# Side-chain swaps in a minibinder against a Boseongicola YCII-related protein

The target was a YCII-related domain-containing protein from Boseongicola, possibly a single domain of it. Its site spanned helices and strands, combining a hydrophobic patch with several charged side chains.

Target sequence: MTRMISIARIDPSKKREDWIAEHDAKFGQYATIAGAFAHPEDKNQIAVVMNVTDLDGLRAASRSADGDTFMRERGFIEQLDYFLEA

Starting 80-residue minibinder: MVEIRSLEDFRRAVRELAEEYGLDGSSLLVRKARAIADSDDPEERRRLLERLERLSDGFSAGAAYRFARAAEGYIRLRAR

This is the structural model for those sequences.
């Protein structure tokens, strides 16, 4: 299991109140969200901390049409960068 | 995979993807794809594609993946 930090662009108007639980229901076999952090000035940025158990699986699921649609419907537009535990 | 047969096809694919995802010229994905389209250096194009592919790892990866697939098609065209 590896910790990952992802920086993403979001549309806050589409963010769902229980979005962490929904993410973990959809992708939890590959990664679960451990925390989320707001950008102090830009409301369209979020940092997400994940516990990743299968990065290759997460990659494939996230790239899929179904995974893409799931994330877009919830306001996640694009990943800006990511970092893996050293 | 989008079939890319020319630079103009690639530029069109970038515009259509940007429209689909609601991205403008400030987007990292749009800027990197345009840089690939404007580059005459094959090493530079490959480095930029690698950056697009990296952004398609993990979280919220769908847009980057589709931009990377279009860019890969264009780069393969230029390699002929």
């Amino acid at each position: 299991m590896t910790r990952m930090i992802s920086i993403a662009r979001i549309d806050p108007s589409k963010k769902r109140e229980d979005w962490i639980a929904e993410h973990d229901a959809k992708f939890g076999q590959y990664a679960t969200i451990a925390g989320a952090f707001a950008h102090p000035e830009d409301k369209n940025q979020i940092a997400v901390v994940m516990n990743v158990t299968d990065l290759d699986g997460l990659r494939a699921a996230s790239r899929s049409a179904d995974g893409d649609t799931f994330m877009r419907e919830r306001g996640f537009i694009e990943q800006l960068d990511y970092f893996l535990e050293a | 995979m989008v079939e890319i047969r020319s630079l103009e096809d690639f530029r069109r694919a970038v515009r259509e993807l940007a429209e689909e995802y609601g991205l403008d010229g400030s987007s990292l994905l749009v800027r990197k794809a345009r840089a690939i389209a404007d580059s005459d250096d094959p090493e530079e194009r490959r480095r930029l594609l690698e950056r697009l592919e990296r952004l398609s790892d993990g979280f919220s990866a769908g847009a980057a993946y589709r931009f990377a697939r279009a860019a890969e098609g264009y780069i393969r065209l230029r390699a002929r």

All structures and outcomes were computed from models of the interface, not measured. Each mutant was made from the incumbent, the best design so far, and compared with it. Swaps were discarded unless stated otherwise. Below, positions refer to the binder, and residue names such as D68 refer to the target unless marked as the binder's.

## Helical contacts around D68 and Y82

Mutant 1 combined Y to Q at position 21 with S to E at position 56. The tyrosine, in helix 1, had hydrogen-bonded to D68 and rested against R72, while the helix 3 serine had hydrogen-bonded to R63. Modeling suggested a large loss of affinity. The binder could not be placed reliably, and neither swap could be singled out.

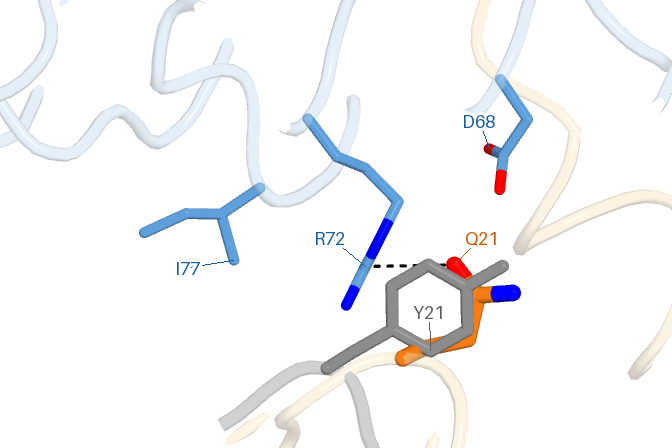
Y to Q at position 21 near D68, R72 and I77, with the old side chain gray, the new one orange and target residues blue. The close-ups each come from a single predicted structure, whose polar contacts are dashed; only those that persist from model to model count as bonds in the text.

Mutant 2 swapped G to R at position 62, in helix 4, where glycine had only grazed S62 and D68. This was predicted to hurt binding. Arginine lay across R63, S64, A65 and D68 and added hydrogen bonds, but binder E20 lost its salt bridge to R72, suggesting that the bulk shifted the binder.

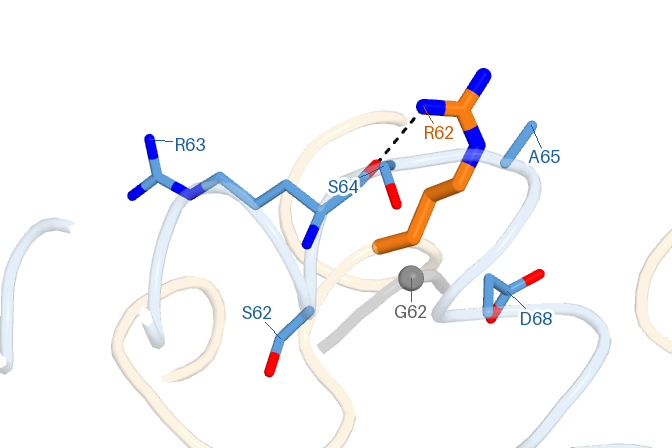
G to R at position 62, with target S62 to A65 and D68.

Mutant 3 swapped the same lightly engaged glycine, G to L at position 62. The prediction was unfavorable. Leucine touched R63 and D68, while binder Y21 lost D68 and binder E20 lost its salt bridge. Size, rather than charge, seemed the shared problem.

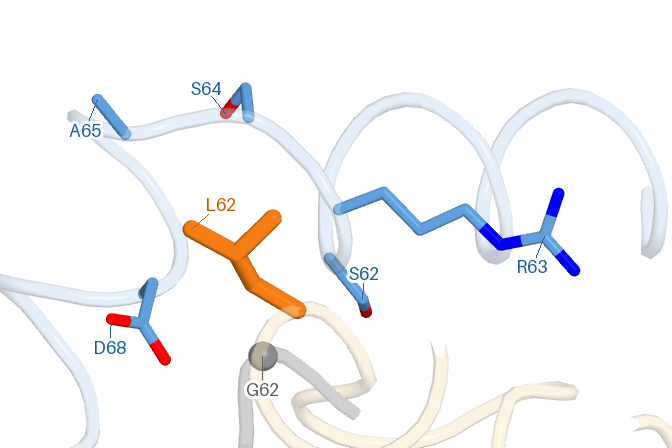
G to L at position 62, with target S62 to A65 and D68.

Mutant 4 swapped R to F at position 54, in helix 3, where arginine had leaned on Y82. Our model suggested enhanced recognition of the target, and this became the incumbent. Phenylalanine kept the same partner, and its ring probably suited the tyrosine better than a flexible, charged chain had.

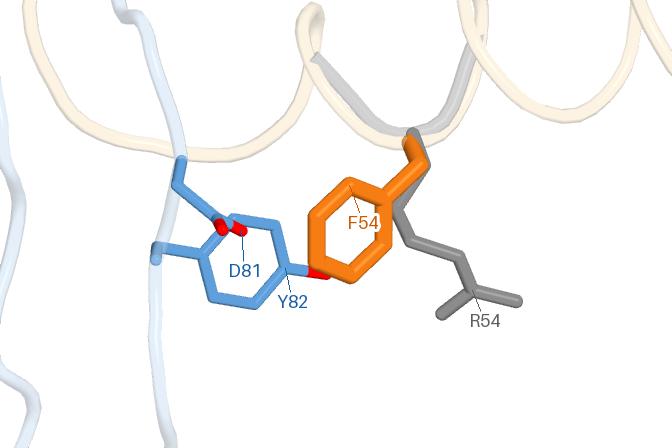
R to F at position 54, with target D81 and Y82.

## The E78 strand and the hydrophobic patch

Mutant 5 paired S to E at position 27 with L to V at position 29. The loop serine had hydrogen-bonded to E78, which the helix 2 leucine also touched. Modeled affinity fell sharply. Glutamate gained a salt bridge to R9 but sat against E78, valine scarcely reached E78, and helix 1 lost polar contacts with D68 and R72. Charge repulsion and poorer packing may both have contributed.

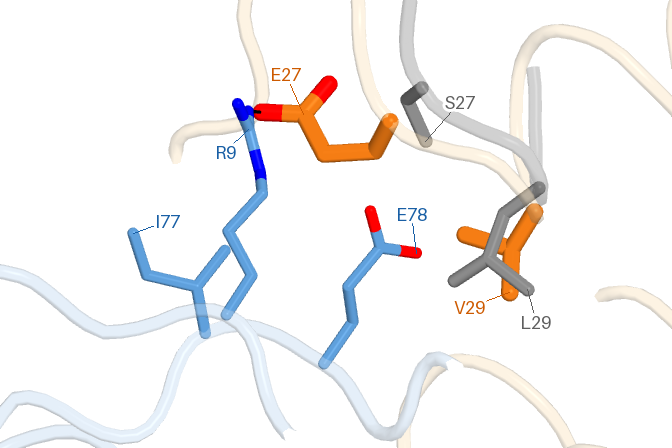
S to E at position 27 and L to V at position 29, with target R9, I77 and E78.

Mutant 6 swapped S to P at position 60, a loop residue whose backbone had paired with that of Q79. Binding was predicted to suffer. Proline kept that bond and added packing against A8, F76 and E78, but binder D57 lost hydrogen bonds to Q79 and Y82. The rigid ring may have distorted the loop.

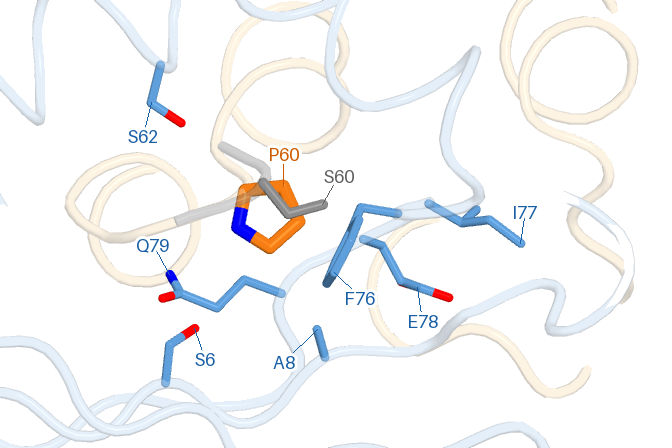
S to P at position 60, with target A8, F76, E78 and Q79.

Mutant 7 combined L to K at position 29 with F to I at position 59. Leucine had touched E78, and the loop phenylalanine had nestled among S6, A8, H23, V48, M50, M71 and F76. The computed effect was strongly unfavorable. Lysine formed a salt bridge with E78, while isoleucine reached only M50 and M71. Lost packing was a possible cause, but the swaps were not tested separately.

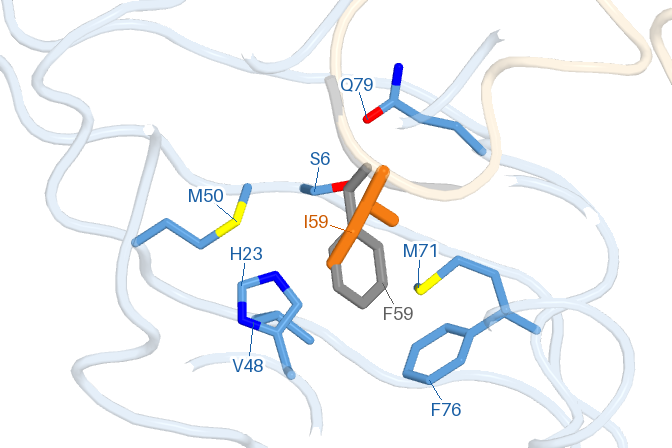
F to I at position 59, with target H23, V48, M50, M71 and F76.

Mutant 8 carried L to R at position 55 and S to K at position 56. Leucine had lain against L80 with its backbone bonded to Q79, and serine had bonded to R63. Our model suggested severely hindered recognition. No dependable arrangement of the complex emerged, perhaps because a hydrophobic residue was removed and positive charge was placed near R63.

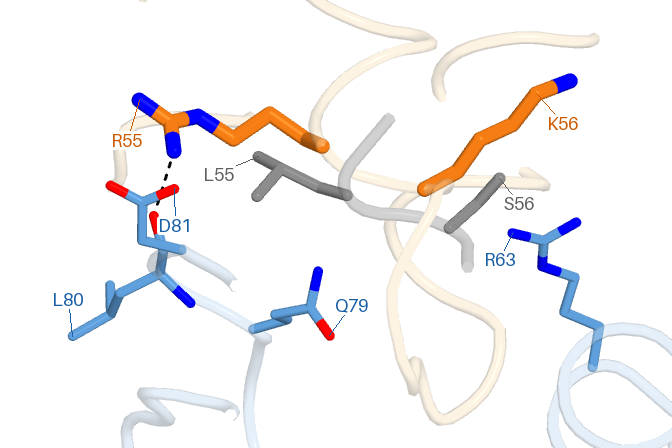
L to R at position 55 and S to K at position 56, with target R63, Q79, L80 and D81.

Mutant 9 swapped F to Y at position 59, adding a hydroxyl to the ring seated in the hydrophobic patch. Modeling suggested that the binder lost affinity. Tyrosine no longer touched A8 or V48, and binder S60 lost its backbone pairing with Q79. The polar tip probably fitted poorly among these largely nonpolar neighbors.

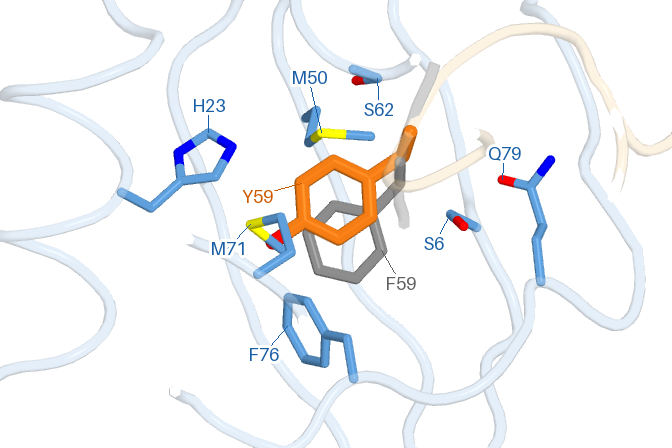
F to Y at position 59, with target S6, H23, M50, M71 and F76.

Mutant 10 joined L to W at position 55 with G to H at position 58. Leucine had contacted Q79 and L80, and the loop glycine's backbone had bonded to S62. The pair was predicted to hurt binding. Tryptophan extended to D81 and Y82, while histidine entered the hydrophobic patch and hydrogen-bonded to H23 and S62. However, binder F54 left Y82 and binder S56 lost its bonds to R63, which may have outweighed the gains.

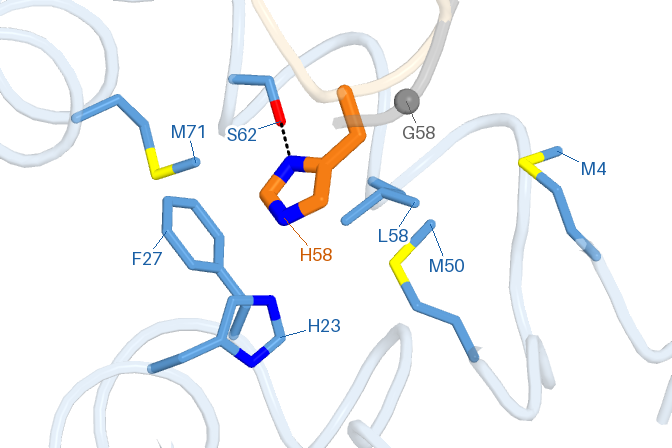
G to H at position 58, with target H23, F27, M50, L58, S62 and M71.

Mutant 11 swapped A to V at position 63, in helix 4, where alanine had brushed D68 and I77. The prediction was unfavorable. Valine met E78, and binder S60 traded its backbone pairing with Q79 for a bond to F76. The branched side chain may have nudged the adjoining loop.

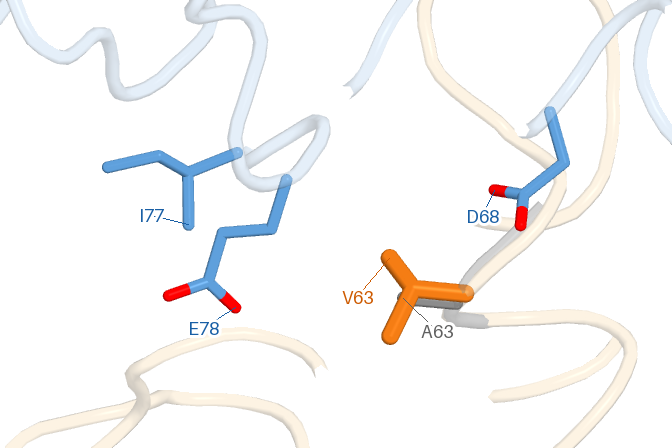
A to V at position 63, with target D68, I77 and E78.

Mutant 12 combined F to L at position 59 with A to G at position 61. Phenylalanine had made broad contact around M50, M71 and F76, whereas alanine had hardly touched S62. Our model suggested enhanced recognition, and both swaps joined binder F54 in the incumbent. Leucine settled against F27, M50, L58 and M71, and the backbone at positions 60 and 61 bonded to S62, although binder D57 and E20 each lost a salt bridge. A more pliable loop may have seated leucine well, but neither swap could be credited alone.

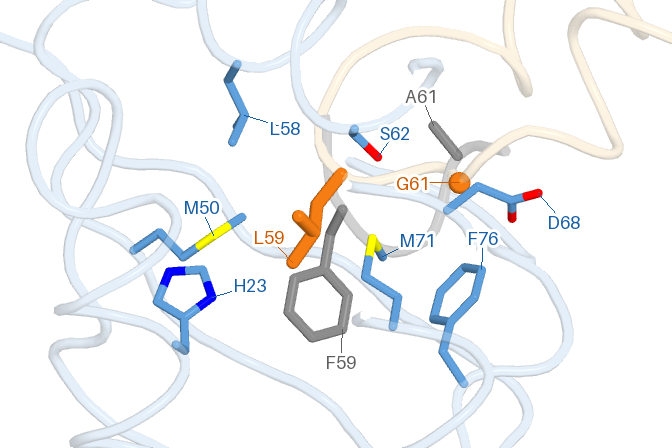
F to L at position 59 and A to G at position 61, with target M50, L58, S62 and M71.

Mutant 13 carried L to I at position 59 and Y to F at position 65. Leucine had touched F27, M50, L58 and M71, and the helix 4 tyrosine had rested on R63. Modeled affinity stayed about the same, so the incumbent stood. Both new residues kept those partners, and isoleucine added a backbone bond to Q79. Isoleucine reached more of the patch than in mutant 7, suggesting that its fit depended on the surrounding sequence.

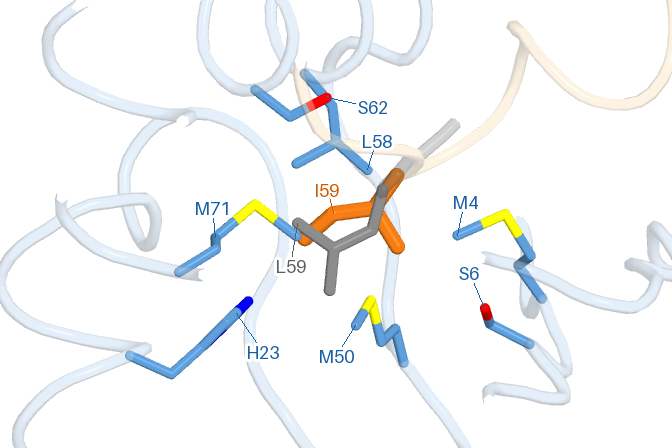
L to I at position 59, with target M50, L58 and M71.

## The target helix bearing D68 and R72

Mutant 14 swapped Y to E at position 21, removing the ring that had lain on D68 and R72 and the hydroxyl near D68. This was predicted to hurt binding greatly. Glutamate formed a salt bridge with R72 but brought negative charge close to D68. Repulsion and lost ring packing were likely causes, and the latter would also fit mutant 1.

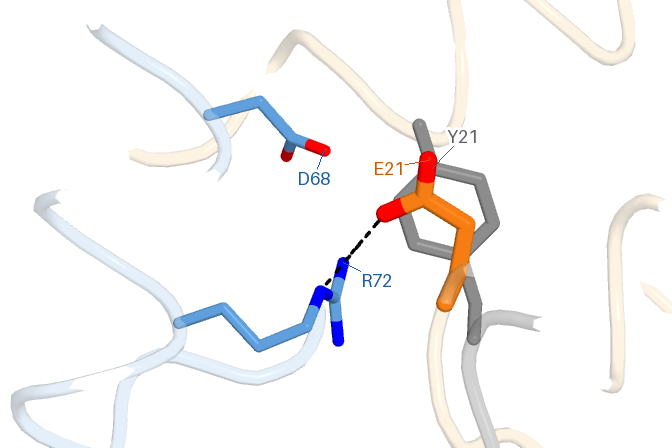
Y to E at position 21, with target D68 and R72.

Mutant 15 swapped E to D at position 20, in helix 1, where the incumbent had a backbone hydrogen bond to R72. Essentially no effect was predicted. Aspartate kept that bond and added a salt bridge to R72, which apparently contributed little.

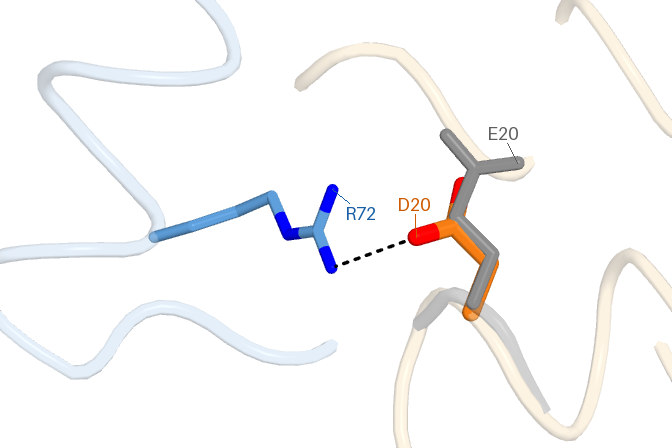
E to D at position 20, with target R72.

Mutant 16 swapped G to W at position 62, whose backbone by then bonded to D68. Our model suggested greatly hindered recognition. Tryptophan spread over R63, S64, A65 and D68, while binder L59 lost F27 and L58 and binder S60 lost its bond to S62. As with arginine and leucine, bulk here seemed to displace contacts elsewhere.

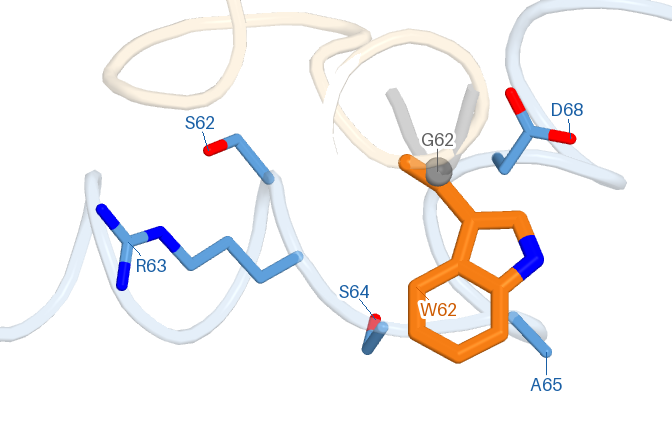
G to W at position 62, with target S62 to A65 and D68.

Mutant 17 swapped E to F at position 20, replacing the glutamate that had a backbone bond to R72. Modeling suggested that the binder roughly retained its affinity, and the incumbent stayed. Phenylalanine rested against R72 instead, implying that this position tolerated quite different chemistry.

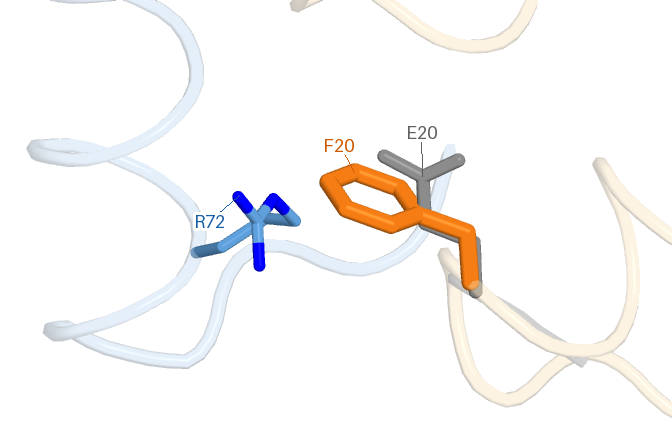
E to F at position 20, with target R72.

## What the target favored

The best design was mutant 12, carrying R to F at position 54, F to L at position 59 and A to G at position 61. Its interface was modeled with confidence, and its predicted binding was far better than that of the start.

Final sequence: MVEIRSLEDFRRAVRELAEEYGLDGSSLLVRKARAIADSDDPEERRRLLERLEFLSDGLSGGAAYRFARAAEGYIRLRAR

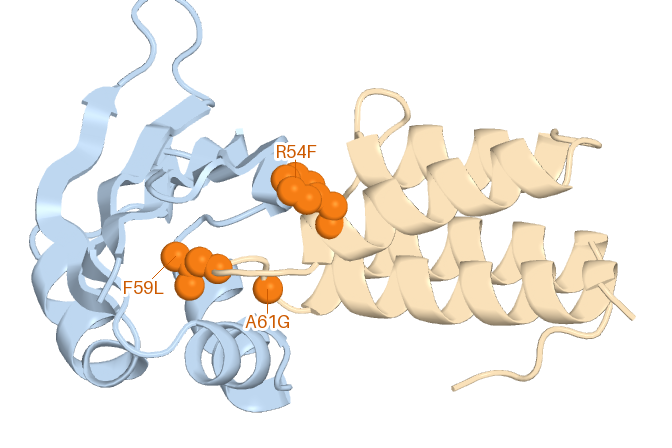
The final complex, with the target pale blue, the binder pale orange and side chains that differ from the start as orange spheres.

The predictions favored a binder loop presenting an aliphatic side chain at position 59 to F27, M50, L58 and M71, together with glycine at position 61 and backbone bonds to S62. Around it, the favored design placed phenylalanine at position 54 against Y82 and tyrosine at position 21 across D68 and R72. It retained leucines at positions 28 and 55 against L80, aspartate at position 57 against R59, and serines at positions 27 and 56 bonded to E78 and R63, respectively, although none of these was swapped alone. Position 20 was permissive.

The predictions disfavored enlarging glycine at position 62 or alanine at position 63, as well as tyrosine at position 59, proline at position 60, and mutants that set an acidic side chain beside D68 or E78. New contacts were generally not favored when they came at the cost of the existing fit.